Client: Which surface of my target, UPF0102 protein DIU82_02560 from unclassified Bacillota, does this minibinder cover?

Target: MTARARAASGRLAEAAAAQTLTALGYQILTRNYRCRRGEIDLIARHGSFIVFVEVKARRRGIPDSLEAVDARKRRRMVRAAMEYLAERRLLGAPVRFDVAAVLLDDLGRPMDVHVVQDAFWAGE

Starting binder: MSEAERARRELEEFAEKLSRETGVEVSFERFEGIAFPRFPNSEGLSEEDQRRILEMFNELMDAEDREAA

Predicted starting complex, target first:
């Protein structure tokens, strides 16, 4: 799969995640937030929470990425979340980290979206 | 005491000082092993205090990254 095709699949996965989140009552605030410390795929409000969402796309029949790579992305995402909250003067707001798992078909099109709420600290 | 442990202690001590001075509650939660400061029910944090917390949080994260390298 070419870099152009991977970018297109990533945009489709994000759009599918955003549609599912909206259907679940989230209000999308920001897409593709980037700062010096990292990046966040989707930022939303859900109830009283500011929610930082990792969109995790997987093609059918292709193994997931290495766990270490996911951990580095999530660490950068947590750093970017702190930056966003400080920038918007929201350090006092309740926050949550969710995962939107998107299953893609062989053509890179979304087949299913599963949202895992509070995915980064469950069971601390 | 490691660099990361010192940075974490400094952040925790600043948070405790801030709580004593302002009445703002501060706690820490773990997100993927990262100590993330939480300020539930806090509307009294000044812009200056928020920037200070961000700075100290980033110093902690940098220290942890160096120790993991």

Consultant: It covers a hydrophobic patch of target Val78, Met82, Leu85, Val95 and Phe97, bordered by Arg37, Arg74, Arg75, Arg79 and Arg89. Structures and binding effects here are a model's informed guesses, not measurements. Mutated residues are the binder's; their contact partners are the target's.

Client: Phe36, in the second strand, rests against Val78, Met82, Leu85 and Phe97. What is your verdict on p.Phe36Gly?

Consultant: Unfavourable; predicted binding goes down. Glycine holds no steady contact and the binder shifts, probably because nothing fills the hydrophobic patch.

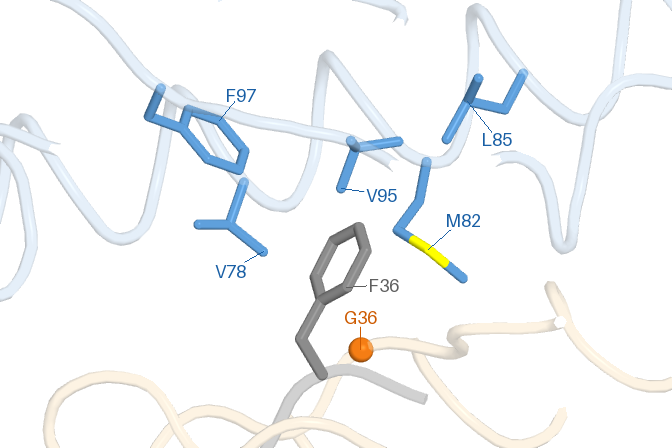
p.Phe36Gly near target Val78, Met82, Leu85 and Phe97, with the old side chain gray, the new orange and target residues blue. Dashes in these pictures mark polar contacts in a single prediction; the text goes by what most predictions agree on, which may be fewer bonds.

Client: Phe57, in the second helix, touches Met82. Can p.Phe57Tyr out-bind the running best, still the starting design?

Consultant: No, it is predicted to fall short. Tyrosine keeps Met82, but binder Gln50 loses its hydrogen bond to Leu91. The hydroxyl may suit these nonpolar surroundings poorly.

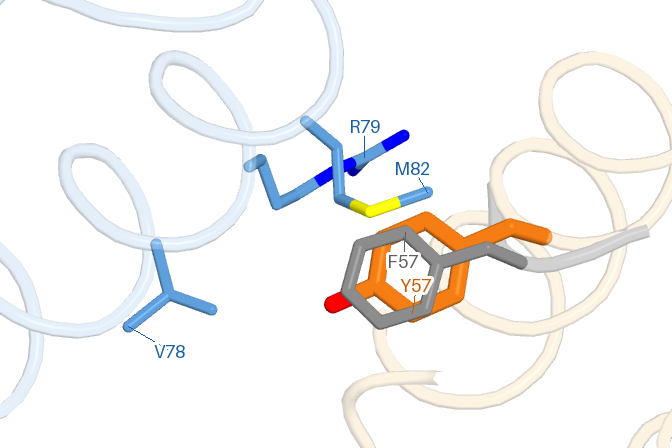
p.Phe57Tyr near target Val78, Arg79 and Met82.

Client: Arg38, in the second strand, lies against Val95. Is p.Arg38Met a poorer binder?

Consultant: No, a roughly equivalent one in the model, and it is not kept. Methionine also reaches Val95, suggesting this contact needs no charge.

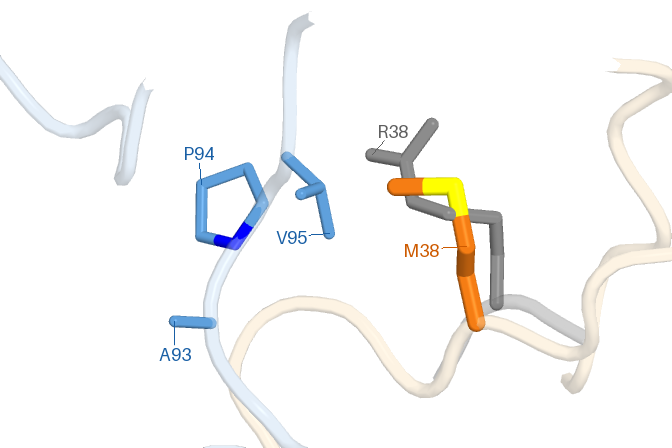
p.Arg38Met near target Ala93, Pro94 and Val95.

Client: Glu64, in the second helix, forms a salt bridge with Arg75. Tell me what p.Glu64Trp does to affinity.

Consultant: It lowers predicted affinity. Tryptophan leans on Arg75 but cannot balance its charge, a likely cost, and the binder's first strand loses contacts.

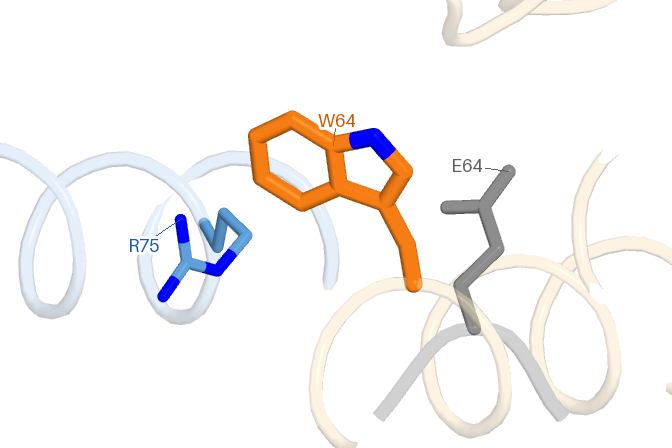
p.Glu64Trp near target Arg75.

Client: Nearby Met61 touches Arg75 and Arg79, with a backbone hydrogen bond to Arg75. What is the expected effect of p.Met61Tyr?

Consultant: It is expected to diminish binding greatly. Tyrosine meets Val78 and Arg79 but loses Arg75, and binder Ile34 leaves Val78. The rigid ring may crowd a space that flexible methionine fits.

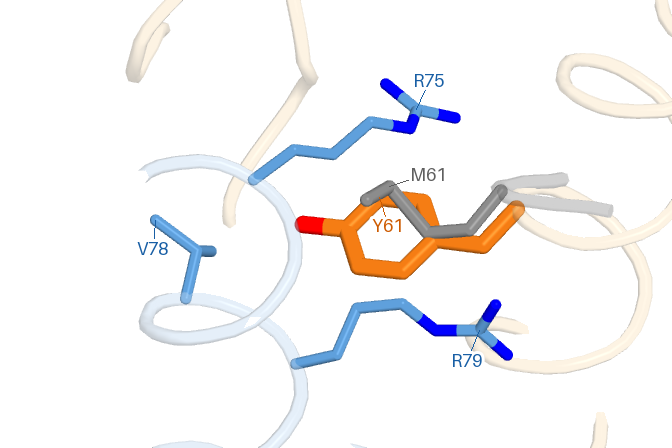
p.Met61Tyr near target Arg75, Val78 and Arg79.

Client: Back to Phe57 on Met82:, what is the effect of p.Phe57Leu?

Consultant: Negative, as modelled. Leucine retains Met82, but contacts shift from the binder's first strand toward its second. Since tyrosine also loses, phenylalanine's particular shape seems to matter.

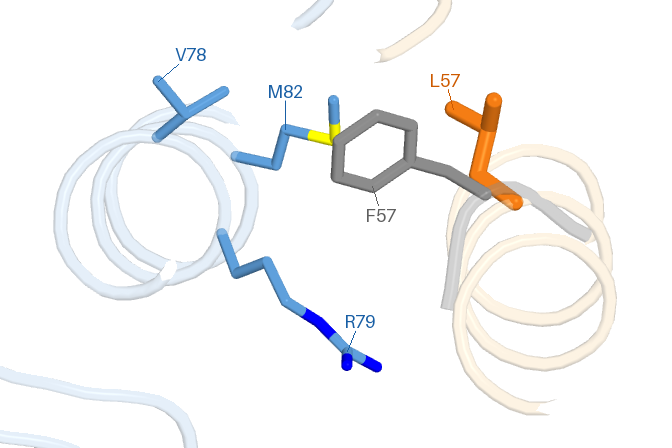
p.Phe57Leu near target Val78, Arg79 and Met82.

Client: In the strands, Arg30 touches Glu124; Phe31 touches Phe97, Phe120 and Trp121; Phe36 fills the patch; and Arg38 meets Val95. Your verdict on p.Arg30Met/p.Phe31Trp/p.Phe36Ser/p.Arg38Leu?

Consultant: Unfavourable; computed binding drops. Trp31 keeps only Trp121, which Ser36 grazes, while Met30 and Leu38 hold nothing steadily. Emptying the patch is a plausible cause, though not isolated here.

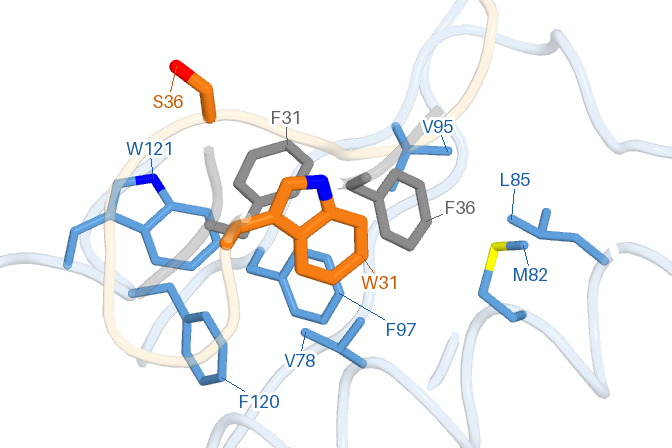
p.Phe31Trp and p.Phe36Ser near target Val78, Met82, Phe97 and Trp121.

Client: Loop residue Glu32 pairs with Arg74 and bonds to Phe120's backbone, Ser42 brushes Gly92, Glu64 pairs with Arg75, and Asp65 with Arg75 and Arg79. Can p.Glu32Phe/p.Ser42Leu/p.Glu64Lys/p.Asp65Ser beat the running best?

Consultant: No, it is predicted to fall far short. Phe32 reaches Arg74, Val78 and Trp121, and Leu42 reaches Arg89 and Leu91. That apparently cannot repay stripping three acids from an arginine-rich surface.

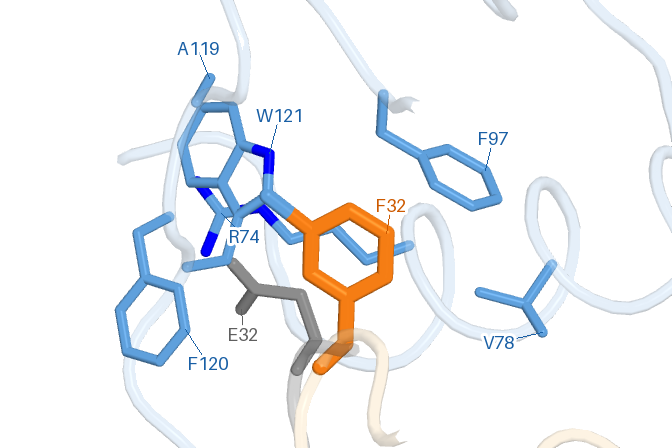
p.Glu32Phe near target Arg74, Val78 and Trp121.

Client: Phe28, in the first strand, has no steady target contact. Is p.Phe28Trp a poorer binder?

Consultant: No, it is predicted to bind better and becomes the running best. Tryptophan makes no steady contact either, but binder Arg38 gains hydrogen bonds to the backbone of Leu91 and Ala93, and binder Phe39 to that of Leu91. The effect is presumably indirect, perhaps through the binder's own packing.

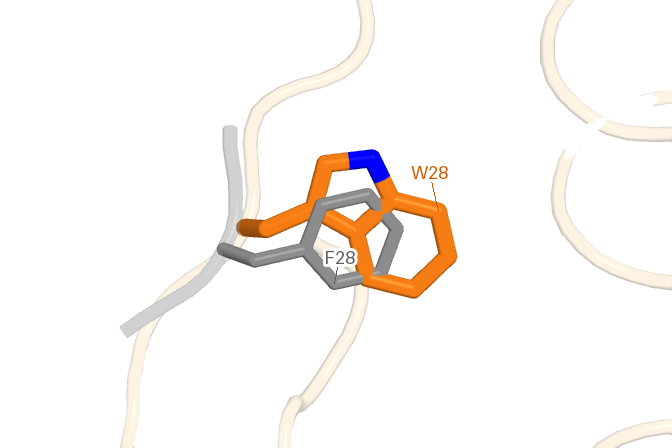
p.Phe28Trp, with no target residue close enough to draw.

Client: With Trp28 in place, Arg30 skims the target's tail; Leu54 touches Met82, Glu83 and Ala86; Asn58 hydrogen-bonds to Arg79; and Asp62 bridges Arg37 and Arg79. What does p.Arg30Asn/p.Leu54Met/p.Asn58Gly/p.Asp62Glu do to affinity?

Consultant: It sharply lowers modelled affinity. Met54 retains Met82 and Ala86, but Gly58 and Glu62 both lose Arg79. Those lost bonds may be responsible, and glycine can also destabilise a helix.

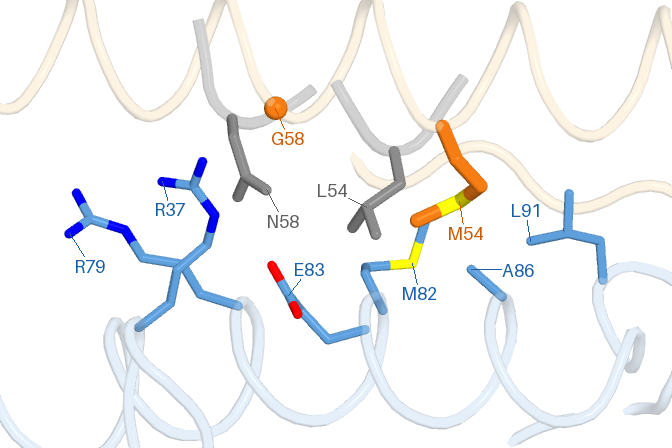
p.Leu54Met and p.Asn58Gly near target Arg37, Arg79, Met82 and Ala86.

Client: Ser42 now bonds to Gly92's backbone, Leu54 and Phe57 share Met82, and Met61 contacts Arg75 and Arg79. What should I expect from p.Ser42Met/p.Leu54Tyr/p.Phe57Arg/p.Met61Tyr?

Consultant: Expect greatly diminished binding. The model cannot place the binder reliably, so contacts offer no explanation, although Tyr61 alone already fares badly.

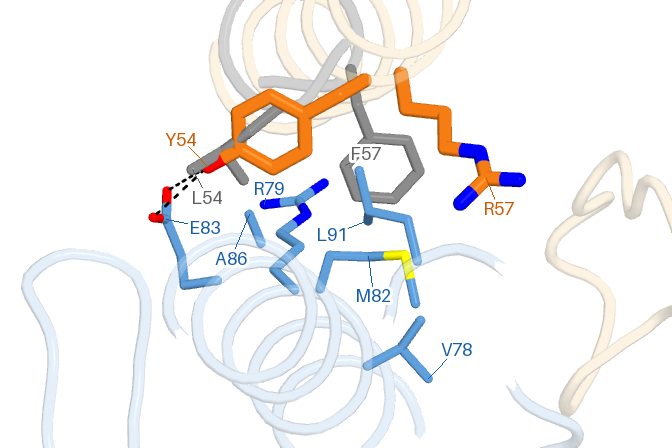
p.Leu54Tyr and p.Phe57Arg near target Val78, Arg79, Met82 and Ala86.

Client: Arg38 and Phe39 bond to Leu91's backbone, Glu47 touches Arg89, and Phe57 touches Arg79 and Met82. p.Arg38Lys/p.Phe39Leu/p.Glu47Leu/p.Phe57Arg?

Consultant: Negative, strongly so in the prediction, again without a trustworthy placement. Both unplaced designs put Arg57 beside target Arg79, making repulsion a suspect, though unproven.

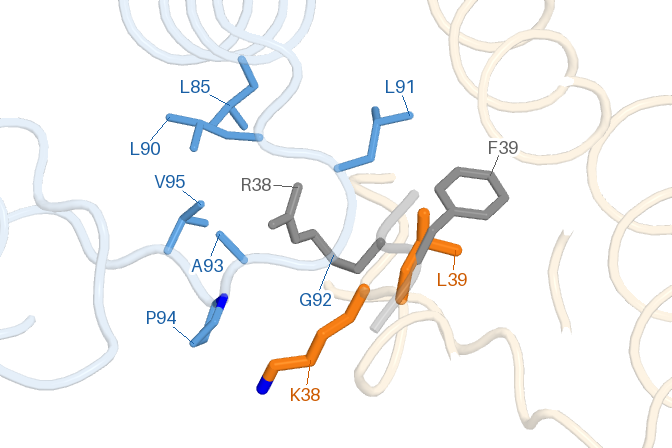
p.Arg38Lys and p.Phe39Leu near target Leu91, Ala93 and Val95.

Client: Arg30 skims the tail, Phe31 now touches Val78, Val95, Phe97 and Phe120, Phe39 holds Leu91, and Glu47 meets Arg89. How do you judge p.Arg30Lys/p.Phe31Trp/p.Phe39Leu/p.Glu47Gln?

Consultant: Unfavourable; predicted binding declines. Gln47 keeps Arg89, but Trp31 trades Val95 and Phe97 for Arg74 and Trp121, and the backbone bonds to Leu91 disappear. Either loss could contribute.

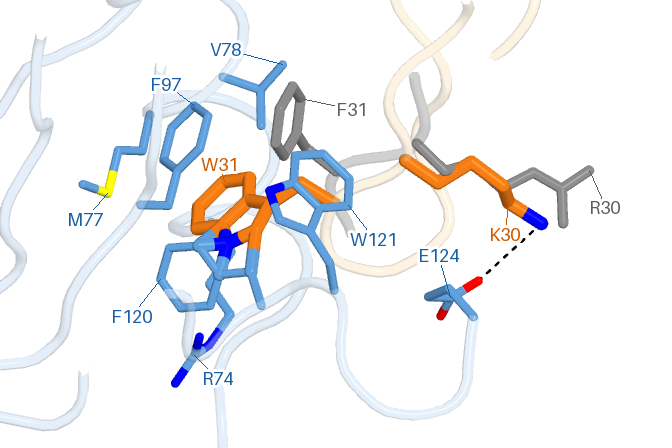
p.Phe31Trp and p.Arg30Lys near target Arg74, Phe97, Trp121 and Glu124.

Client: Glu32 touches Phe120 and forms a salt bridge with Arg74. Can p.Glu32Met out-bind the running best?

Consultant: No, it falls short in the model. Methionine merely rests on Arg74, apparently gaining nothing to replace the charge pair and Phe120 contact.

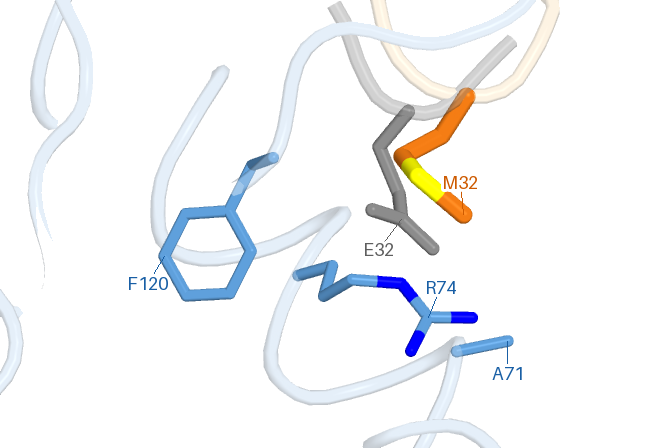
p.Glu32Met near target Arg74 and Phe120.

Client: Besides Glu32 on Arg74 and Phe120, Pro37 touches Met82, Gln50 touches Arg89 and bonds to Leu91, and Ile53 touches Leu91. Is p.Glu32Leu/p.Pro37Met/p.Gln50Ala/p.Ile53Val a poorer binder?

Consultant: Yes, it is predicted to be poorer. Leu32 keeps both partners without the salt bridge, and the other three only graze the target. Looser packing probably contributes.

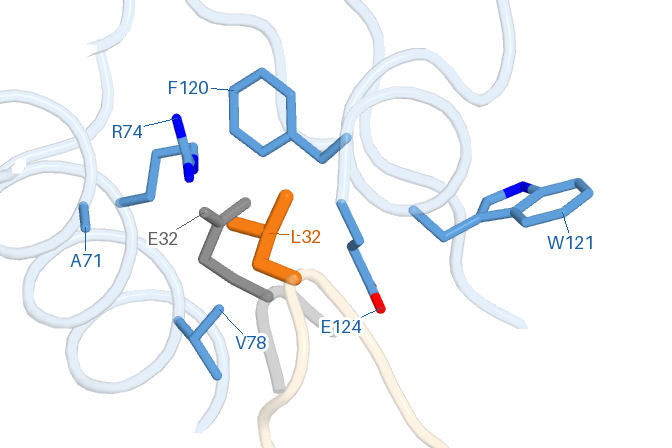
p.Glu32Leu near target Arg74, Phe120 and Trp121.

Client: Glu10, in the first helix, has no steady contact. Phe31 sits on the patch, Glu32 pairs with Arg74, and Gln50 bonds to Leu91. What does p.Glu10Arg/p.Phe31Lys/p.Glu32Met/p.Gln50Ser do to affinity?

Consultant: It raises predicted affinity, giving a new running best. Lys31 lies along Phe97, bonds to Val95's backbone and forms a salt bridge with Asp118. Met32 nestles among Arg74, Met77, Phe97 and Trp121. Ser50 touches Ala86; Arg10 holds nothing steadily. Since Met32 alone loses, its surroundings seem to matter, but no single mutation can be credited.

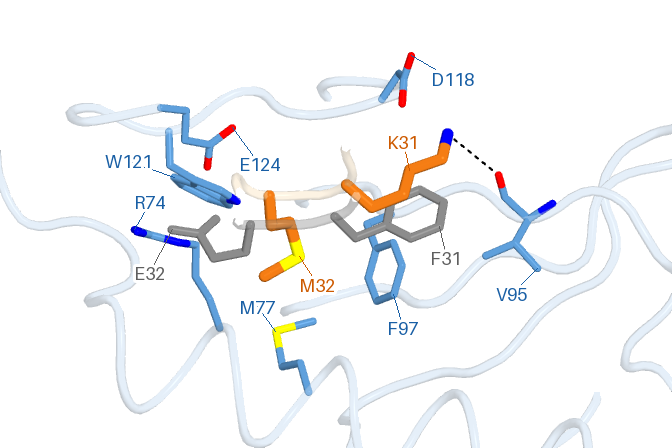
p.Glu32Met and p.Phe31Lys near target Met77, Val95, Phe97 and Asp118.

Client: With those four carried forward, loop residue Ser42 has no steady contact. What is the expected effect of p.Ser42Ala?

Consultant: Essentially no effect is expected, so serine stays. Alanine makes no steady contact either, suggesting the hydroxyl is dispensable.

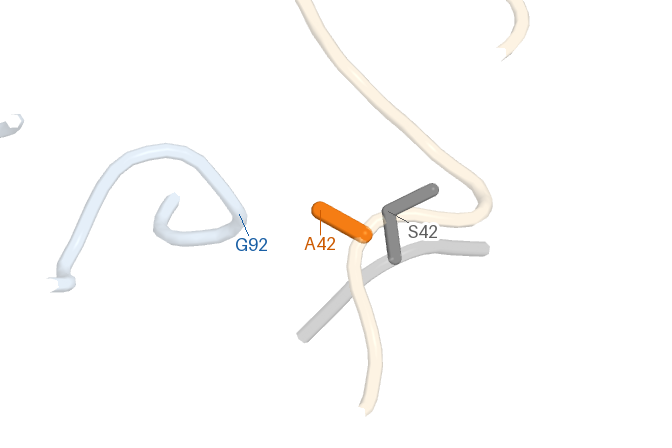
p.Ser42Ala near target Gly92.

Client: Loop residue Leu45 holds Arg89 and Leu91, Ser50 touches Ala86, Phe57 touches Val78 and Met82, and Asp62 bridges Arg37 and Arg79. p.Leu45Pro/p.Ser50Glu/p.Phe57Met/p.Asp62Ser?

Consultant: Negative, by prediction. Glu50 gains a salt bridge to Arg89, but Pro45 only brushes it, Met57 loses Val78, and Ser62 offers just a hydrogen bond to Arg79. The losses seem to outweigh the gain.

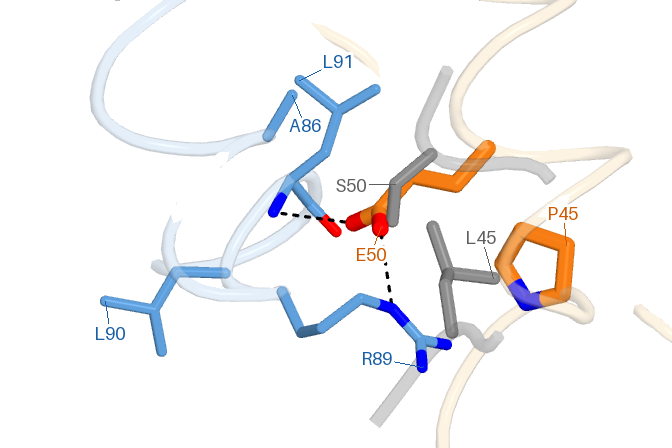
p.Ser50Glu and p.Leu45Pro near target Ala86, Arg89 and Leu91.

Client: Which design is best overall?

Consultant: The one carrying p.Glu10Arg/p.Phe28Trp/p.Phe31Lys/p.Glu32Met/p.Gln50Ser. It is predicted to bind far better than the start, with a confidently modelled interface.

Its sequence: MSEAERARRRLEEFAEKLSRETGVEVSWERKMGIAFPRFPNSEGLSEEDSRRILEMFNELMDAEDREAA

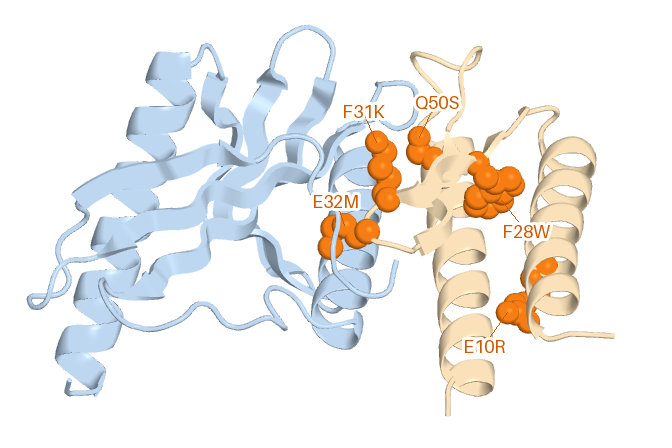
The final complex, with the target pale blue, the binder pale orange and changed side chains as orange spheres.

Client: What does this target want from a binder?

Consultant: The predictions favor a hydrophobic centre: binder Phe36 and Phe57 over target Val78 and Met82, supported by binder Ile34, Pro37 and Leu54, with flexible Met61 against target Arg75 and Arg79. They favor acids facing the arginines, with binder Asp62 and Asp65 forming the final salt bridges there, although those two change only in groups.

At the strand edge, they favor binder Lys31 reaching target Asp118 beside nonpolar Met32, as part of their four-mutation set. Binder Trp28 helps without steady target contact, while positions 38 and 42 tolerate methionine and alanine respectively where tried.

They argue against shrinking binder Phe36, replacing Phe57, placing tyrosine at 61 or tryptophan at 64, and giving up a salt bridge without compensating contacts.